The starting design is a 126-residue nanobody directed at a DUF1273 domain-containing protein from Bacillota.

Target sequence: MNNMTGGLHVKRKLIREKTVCFTGHRSEKLPKGEALEHLRIRLSEEIEKAIKDGYNTFIFGGAYGWDLMAAVEVVKKKTVIDFDNPRYIRLIAVIPYEEQAVRYSIADHELYYEIMPKCDEVITLNTHYNIRCYAQRNQYMVEHSSRIICYWNRQARSGTAQTVRMADKESLEIINLYE

Starting nanobody: EVQLVESGGGLVQPGGSLRLSCAASGFTFDNYSMYWVRQAPGKGLEWVATISDNGKYTYYVDSVKGRFTISRDNAKKSLYLQMNSLRAEDTAVYYCARSRDLGDYFSPGGSYSAYRGQGTLVTVSS

Predicted starting complex, target first:
Amino acid sequence: MNNMTGGLHVKRKLIREKTVCFTGHRSEKLPKGEALEHLRIRLSEEIEKAIKDGYNTFIFGGAYGWDLMAAVEVVKKKTVIDFDNPRYIRLIAVIPYEEQAVRYSIADHELYYEIMPKCDEVITLNTHYNIRCYAQRNQYMVEHSSRIICYWNRQARSGTAQTVRMADKESLEIINLYE
Amino acid sequence: EVQLVESGGGLVQPGGSLRLSCAASGFTFDNYSMYWVRQAPGKGLEWVATISDNGKYTYYVDSVKGRFTISRDNAKKSLYLQMNSLRAEDTAVYYCARSRDLGDYFSPGGSYSAYRGQGTLVTVSS
């Protein structure tokens, strides 16, 4: 359910028309080296474009790879903006279950827990894994967003594919940076 | 340049306690999150605990929650791990580690091992 407790959680209302979510492949399917840097720059540009379009809220799911890379790029922009205009940009993690990062590499654990304190909210949907937790997280993100920035190789058998299909059904603007 | 020196390991019986320390130098300590990772004999590295740069946020792997406490003293440039109710499966070399700069996480040559110490051995045995 929701994790709203106390006064700070009361500010959790999401305005769909000002909210962007992310979905994409894990690190193994991301490009390497210079191609990854080019992709990061394009992702940064799409985030900046969303901000200029009036979006102020960004939701990610905490999966290693695309999700964490997108969160990093949001934090970079949020850090600059917060200097002059505190809390203008909100970064929200929506986590399928508490142990999501248990089997991540050490480097991915490090990044996961570096990002979480920089989020304005961390919404954890389940205490433990269950068969529906990833679909629940993906549906939550899509329901509360009107734009999705993704990296999907268009193969049908992945969580990324599922989330993009949900986004299409809900008429989100889909920006796919694959190819 | 970055130096992290762990101490406080040793042999302890199940149910016992140890306090690990890590002395940091060569960087601005209070700008970085700090971690404990461990490596059991014949196993890969396992993340244990994280503490944010200002000490306000702490995170633990499930197997140590309620038993281990990570802390830091930014004035002394030191990181700590209080380990209580130790179990045989806690036997490992424990490493102190520093987070990377945020922009480095997706760089082509990134390696976790560039920012960890030499480790301190904890043996939990009857």
């Amino acid at each position: 359910m929701n994790n709203m407790t106390g006064g700070l959680h009361v500010k959790r209302k999401l305005i769909r028309e000002k909210t962007v979510c992310f979905t994409g492949h894990r690190s193994e399917k991301l490009p390497k080296g210079e191609a990854l840097e080019h992709l990061r720059i394009r992702l940064s540009e799409e985030i900046e474009k969303a901000i200029k379009d009036g979006y102020n809220t960004f939701i990610f799911g905490g999966a290693y790879g695309w999700d964490l890379m997108a969160a990093v790029e949001v934090v970079k922009k949020k850090t600059v903006i917060d200097f002059d205009n505190p809390r203008y940009i909100r970064l929200i993690a929506v986590i399928p279950y508490e142990e999501q990062a248990v089997r991540y590499s050490i480097a991915d654990h490090e990044l996961y827990y570096e990002i979480m304190p920089k989020c304005d909210e961390v919404i954890t949907l389940n205490t433990h894994y269950n068969i529906r937790c990833y679909a629940q997280r993906n549906q939550y993100m899509v329901e509360h967003s009107s734009r999705i920035i993704c990296y999907w190789n268009r193969q049908a058998r992945s969580g990324t594919a599922q989330t993009v299909r949900m986004a299409d059904k809900e008429s989100l603007e889909i920006i796919n940076l694959y190819e | 340049e970055v130096q992290l020196v762990e101490s406080g390991g040793g042999l302890v019986q199940p149910g016992g306690s140890l306090r690990l320390s890590c002395a940091a130098s060569g960087f601005t300590f209070d700008n970085y999150s700090m971690y404990w990772v461990r490596q059991a004999p014949g196993k890969g590295l396992e993340w244990v605990a994280t503490i944010s740069d200002n000490g306000k946020y702490t995170y633990y792997v499930d197997s140590v929650k309620g038993r281990f406490t990570i802390s830091r003293d930014n004035a002394k440039k030191s990181l700590y791990l209080q380990m209580n109710s130790l179990r045989a499966e806690d036997t490992a070399v424990y490493y102190c580690a520093r987070s990377r700069d945020l922009g480095d996480y997706f760089s082509p040559g990134g390696s976790y091992s560039a920012y960890r110490g030499q480790g301190t051995l904890v043996t939990v045995s009857s």

All structures and binding outcomes here come from evaluating computer-generated interfaces, and none is measured. Numbering runs sequentially along each chain, not by an antibody scheme.

The nanobody sits on a largely helical surface. In CDR3, its Leu102 lies against target Val72 and Val75, and its Phe106 against target Leu36, Leu68, Met69 and Leu111. Its Tyr35, Ser99, Arg100 and Tyr105 gather around target Glu110. CDR2 covers target Tyr113 and Pro117, while the framework reaches target Ile106, His109 and Tyr113.

Every mutation is in the nanobody. Each variant is built from, and compared with, the working design, meaning the best one so far.

## Variant 1

Would aspartate in place of Arg100 make the nanobody bind better or worse? Far worse, by prediction.

Arg100 forms a salt bridge and a backbone hydrogen bond with target Glu110, whereas the variant has no reliable binding pose. Aspartate probably turns attraction into repulsion. Arginine stays.

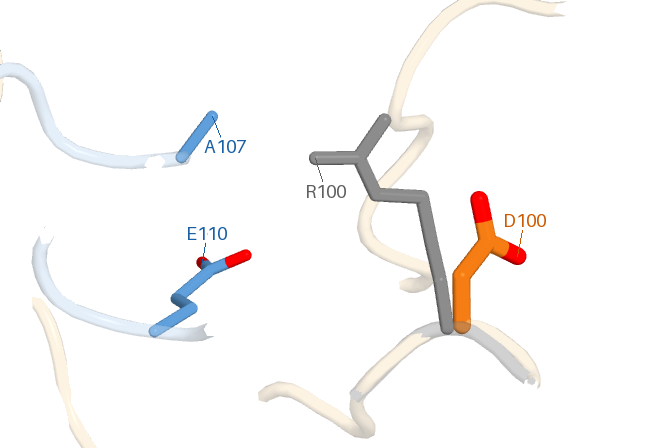
Aspartate (orange) in place of Arg100 (gray), with target Ala107 and Glu110 (blue). The close-ups each come from a single predicted structure, whose polar contacts are dashed; the discussion ignores those that don't recur across predictions.

## Variant 2

Do tryptophan in place of Thr50 and leucine in place of Ser99 give the target a stronger partner? No, a much weaker one is predicted.

Thr50 in CDR2 rests against target Tyr113, and Ser99 in CDR3 against target Glu110. With both enlarged, no convincing complex emerges. Crowding is plausible at either site, and neither mutation is kept.

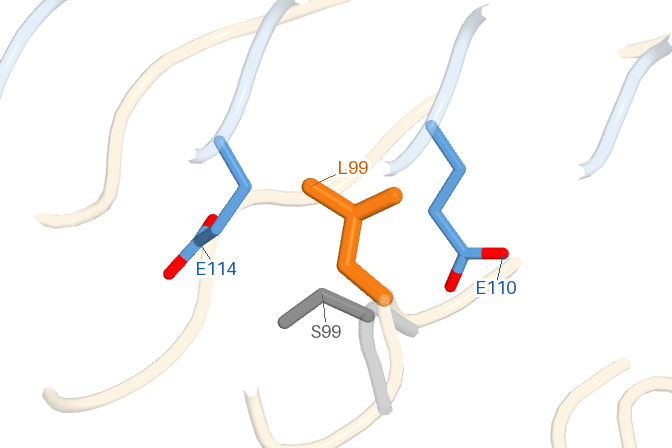
Leucine in place of Ser99, with target Glu110 and Glu114.

## Variant 3

Should asparagine in place of Tyr35 and threonine in place of Tyr105 leave binding intact, or change it? They are expected to change it, much for the worse.

Both tyrosines touch target Glu110, and Tyr105 also hydrogen-bonds to it and contacts target Leu111. The variant cannot be placed with confidence, perhaps because shorter side chains fail to reach these partners. Both tyrosines remain.

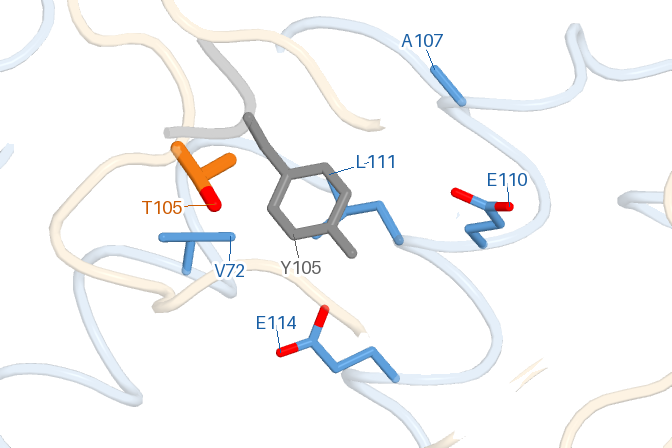
Threonine in place of Tyr105, with target residues including Glu110 and Leu111.

## Variant 4

Does binding improve with histidine in place of Ser33 and aspartate in place of Gly103? No, predicted binding declines.

Ser33 in CDR1 hydrogen-bonds to target Glu114, while Gly103 in CDR3 only grazes target Lys76. The new contacts are uncertain. Histidine may be too large to reproduce serine's bond, but the two effects cannot be separated. The pair is dropped.

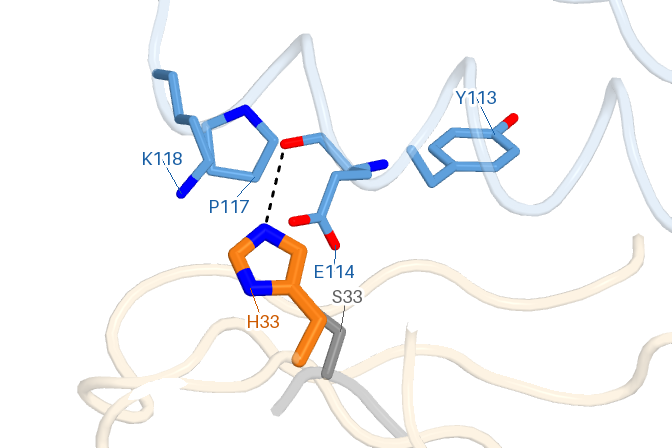
Histidine in place of Ser33, with target Tyr113, Glu114, Pro117 and Lys118.

## Variant 5

Is there any binding penalty from aspartate in place of Leu102 and isoleucine in place of Tyr105? Yes, a heavy computed penalty.

No dependable pose results. Aspartate would bring a charge to target Val72 and Val75, a nonpolar patch that suits leucine, and isoleucine lacks the hydroxyl that tyrosine offers target Glu110. Either could explain the loss, and both are discarded.

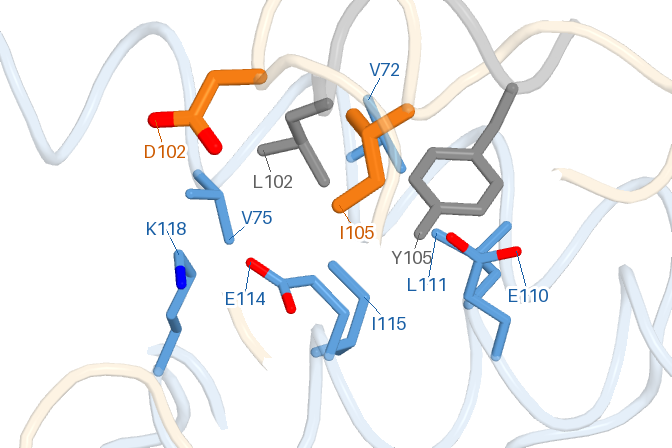
Aspartate in place of Leu102 and isoleucine in place of Tyr105, laid onto the earlier design's pose, with target residues including Val72, Val75 and Glu110.

## Variant 6

Is complex formation favored or disfavored by threonine in place of Ser99? Favored, according to the prediction.

Threonine keeps serine's contact with target Glu110 and adds a hydrogen bond to target Glu114. Its extra methyl group may help orient the hydroxyl while taking little room. This variant becomes the working design.

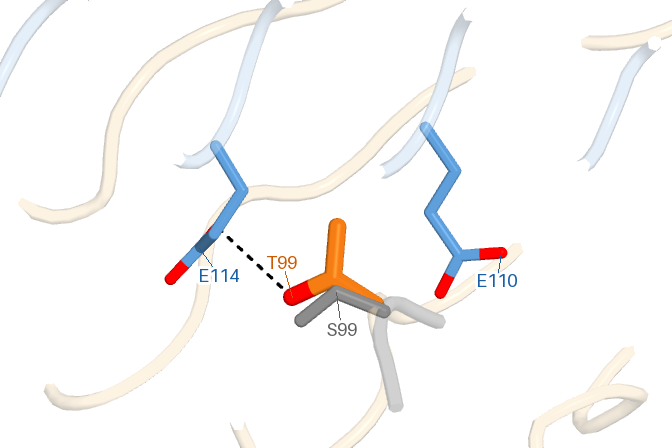
Threonine in place of Ser99, with target Glu110 and Glu114.

## Variant 7

Would a variant with lysine in place of Tyr105 bind better or worse than the working design? It is predicted to bind far worse.

Tyrosine hydrogen-bonds to target Glu110 and lies against both it and target Leu111. Lysine could in principle pair with the glutamate, yet yields no credible pose, suggesting that charge cannot substitute for the ring and hydroxyl. Tyrosine stays.

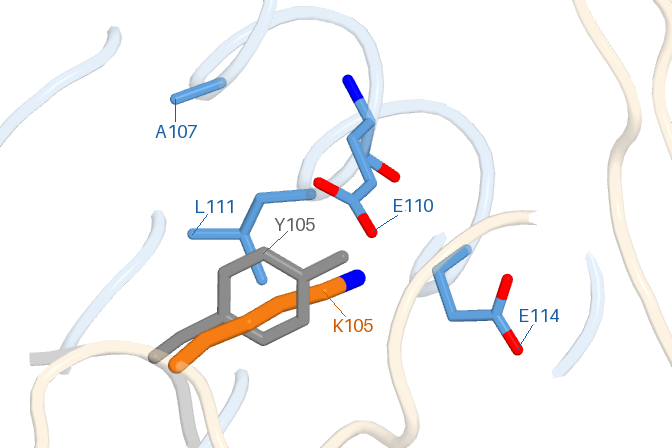
Lysine in place of Tyr105, with target Ala107, Glu110, Leu111 and Glu114.

## Variant 8

Does the target gain a stronger partner from leucine in place of Ser52 and tyrosine in place of Arg100? No, a far weaker one, as modelled.

Ser52 in CDR2 touches target Pro117, and Arg100 pairs with target Glu110. The variant finds no clear way to sit. Losing arginine is a likely cause, as in variant 1, though leucine's bulk may contribute. Neither is kept.

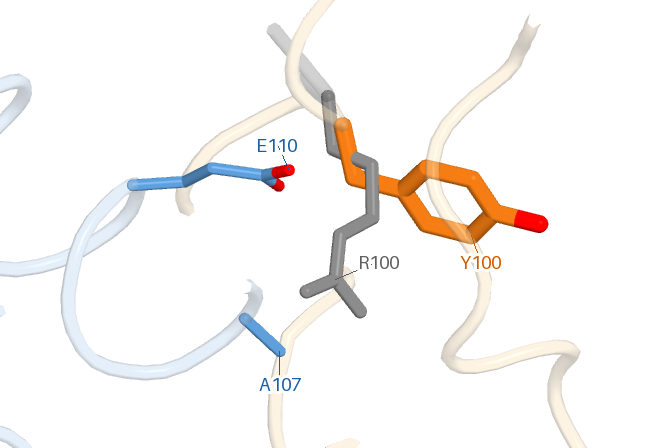
Tyrosine in place of Arg100, with target Ala107 and Glu110.

## Variant 9

Should alanine in place of Asp53 and lysine in place of Thr58 change binding, or leave it intact? They leave predicted binding about the same.

Neither CDR2 position holds a steady target contact, before or after. Elsewhere, nanobody Phe106 picks up contact with target Leu36, while nanobody Arg100 loses its salt bridge to target Glu110. These shifts may offset each other. The working design stands.

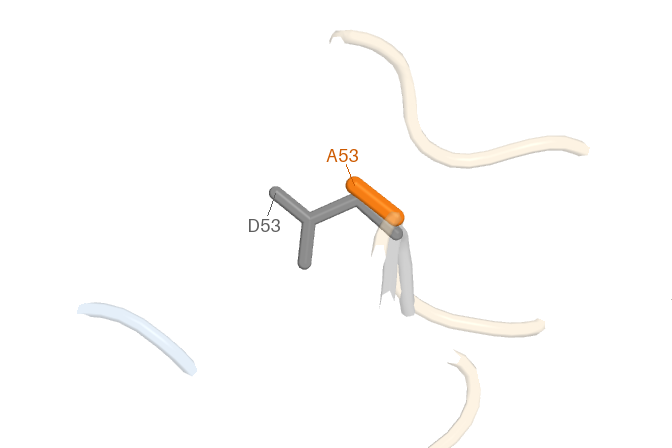
Alanine in place of Asp53, with no target residue close enough to show.

## Variant 10

Is binding improved by histidine in place of Thr99 and tyrosine in place of Arg100? No, computed binding declines sharply.

Both original residues engage target Glu110, and Thr99 also hydrogen-bonds to target Glu114. The variant has no trustworthy pose. Two rings may crowd this site while giving up arginine's charge, and both are set aside.

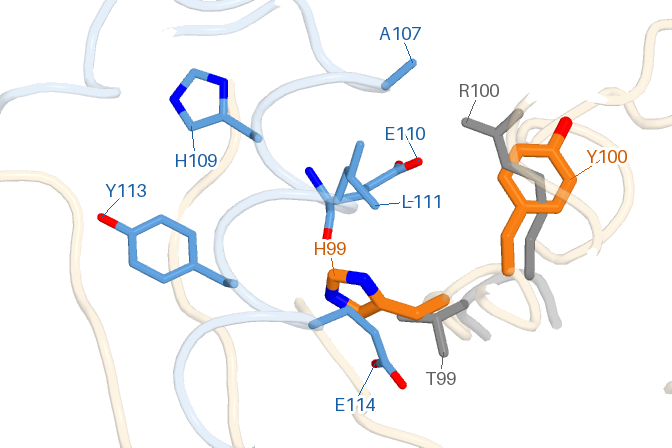
Histidine in place of Thr99 and tyrosine in place of Arg100, with target residues including Glu110 and Glu114.

## Variant 11

Any binding penalty from isoleucine in place of both Arg98 and Ser113? Yes, a large one is predicted.

In CDR3, Arg98 only brushes target Glu110 and Ser113 has no consistent target contact, yet the variant cannot be positioned reliably. The contacts do not explain this, although the two residues might support the loop's shape. Both are retained.

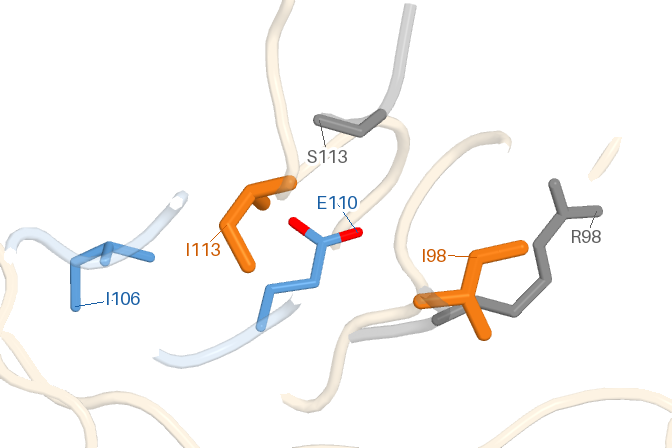
Isoleucine in place of Arg98 and Ser113, laid onto the earlier design's pose, with target Ile106 and Glu110.

## Variant 12

Do aspartate in place of Ser52 and aspartate in place of Gly103 favor or disfavor complex formation? They are predicted to favor it.

Asp52 touches target Pro117 just as serine does, while Asp103 turns a glancing contact with target Lys76 into a salt bridge. That bridge is a plausible source of the gain, though neither mutation is tested alone. Asp103 also appears in variant 4, so suspicion there shifts toward histidine. Both aspartates join the working design.

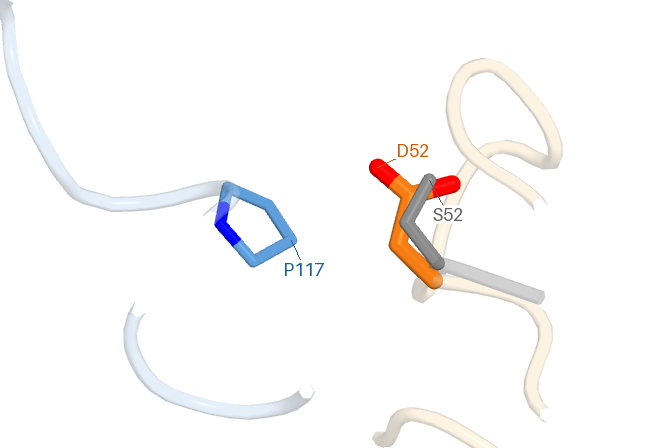
Aspartate in place of Ser52, with target Pro117.

## Variant 13

Would binding be better or worse with tyrosine in place of Ser33 and lysine in place of Thr99? Far worse, the prediction says.

Both small residues hydrogen-bond to target Glu114, and Thr99 also touches target Glu110. Their replacements give no well-defined complex. Despite lysine's complementary charge, the larger side chains probably lack room. Neither is carried forward.

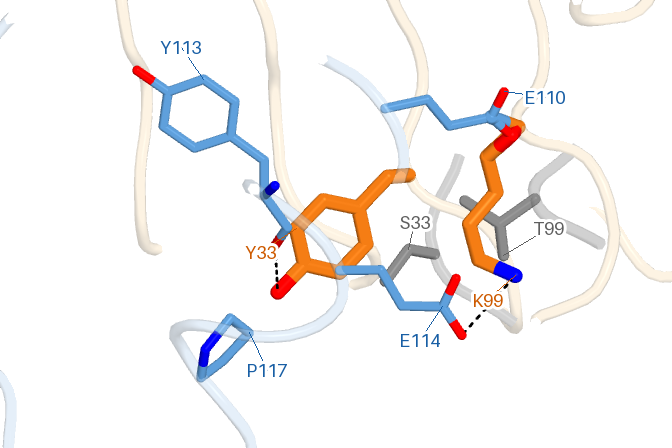
Tyrosine in place of Ser33 and lysine in place of Thr99, with target Glu110, Tyr113, Glu114 and Pro117.

## Variant 14

Does serine in place of Asp30 give the target a stronger partner? No, a roughly equivalent one is expected.

Neither side chain at this CDR1 position makes lasting contact with the target, which probably explains why removing the charge matters little. The working design keeps Asp30.

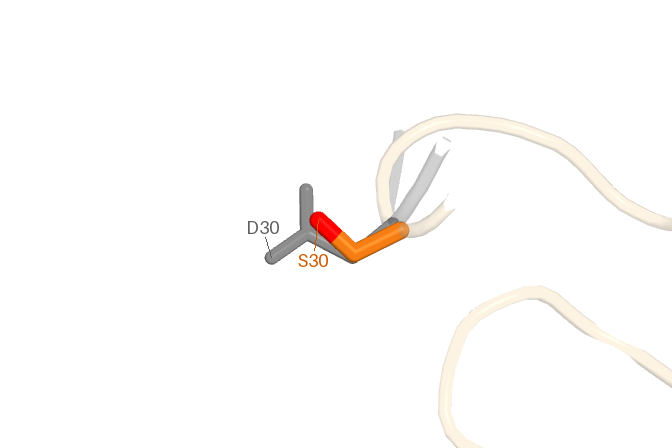
Serine in place of Asp30, with no target residue near enough to draw.

## Variant 15

Should phenylalanine in place of Tyr57 and valine in place of Tyr59 leave binding intact, or change it? They change predicted binding for the better.

In CDR2, Phe57 keeps tyrosine's contact with target Pro117 and adds one with target Tyr113. Val59 touches target Tyr113, as its predecessor does. Less polar side chains may fit these two target rings more snugly, though the credit belongs to the pair. Both enter the working design.

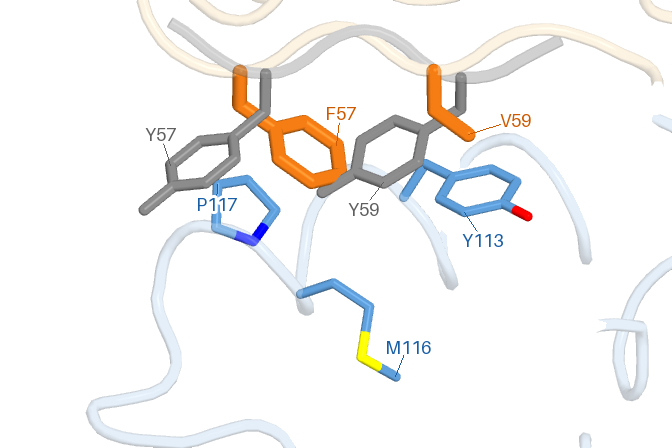
Phenylalanine in place of Tyr57 and valine in place of Tyr59, with target Tyr113, Met116 and Pro117.

## Variant 16

Does binding improve with leucine in place of Thr99 and serine in place of Pro108? No, modelled binding falls steeply.

Leu99 still touches target Glu110 and also meets target Glu114, but Ser108 gives up proline's contacts with target Gly33, Glu34 and Glu37. Nanobody Arg100 loses its salt bridge and backbone hydrogen bond to target Glu110, and nanobody Phe57 leaves target Tyr113.

New contacts, from nanobody Leu102 to target Glu114 and from nanobody Tyr105 to target Ala107 and the target Asp108 backbone, apparently cannot compensate. Leucine's bulk or the loss of rigid proline may shift CDR3. Neither mutation is kept.

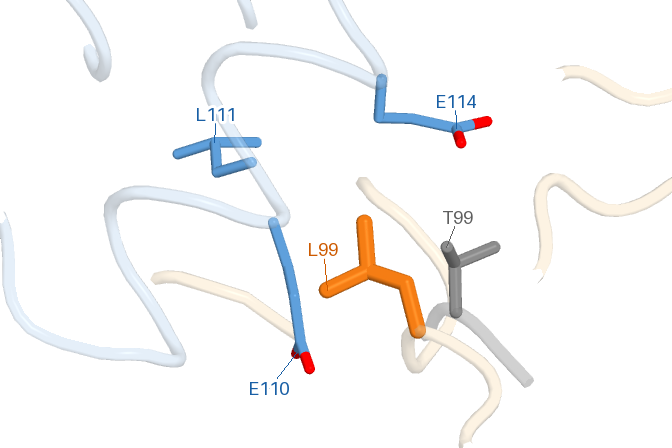
Leucine in place of Thr99, with target Glu110, Leu111 and Glu114.

## The resulting design

Variant 15 is the best overall, carrying Asp52, Phe57, Val59, Thr99 and Asp103. It is predicted to bind far better than the start, with a confidently modelled interface.

Final nanobody: EVQLVESGGGLVQPGGSLRLSCAASGFTFDNYSMYWVRQAPGKGLEWVATIDDNGKFTVYVDSVKGRFTISRDNAKKSLYLQMNSLRAEDTAVYYCARTRDLDDYFSPGGSYSAYRGQGTLVTVSS

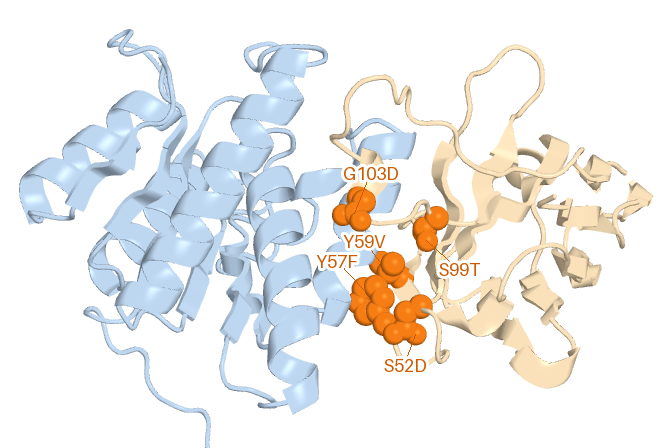
The whole final complex, with the target pale blue, the nanobody pale orange and side chains that differ from the start as orange spheres.

## What this target wants

The predictions favor surrounding target Glu110 with the binder's Tyr35, Arg100 and Tyr105, which supply hydrogen bonds, aromatic packing and positive charge. Near target Glu114, they favor small hydroxyl side chains at binder positions 33 and 99. Threonine outperforms serine at 99, although its added hydrogen bond is absent from the final model.

Nonpolar contacts carry much of the rest. Binder Leu102 and Phe106 cover hydrophobic target side chains, binder Phe57 and Val59 cover the target's Tyr113 and Pro117 patch, and binder Pro108 rests near target Gly33. Framework Val37, Leu45 and Trp47 add packing but, like Phe106, are never varied. The favored design also pairs its Asp103 with target Lys76.

The predictions argue against bulky residues at binder positions 33 and 99, an acid at 100 or 102, and removing the ring at 105. Much of that evidence comes from paired mutations, so the firmest preferences are those tested singly: threonine at 99, arginine at 100 and tyrosine at 105.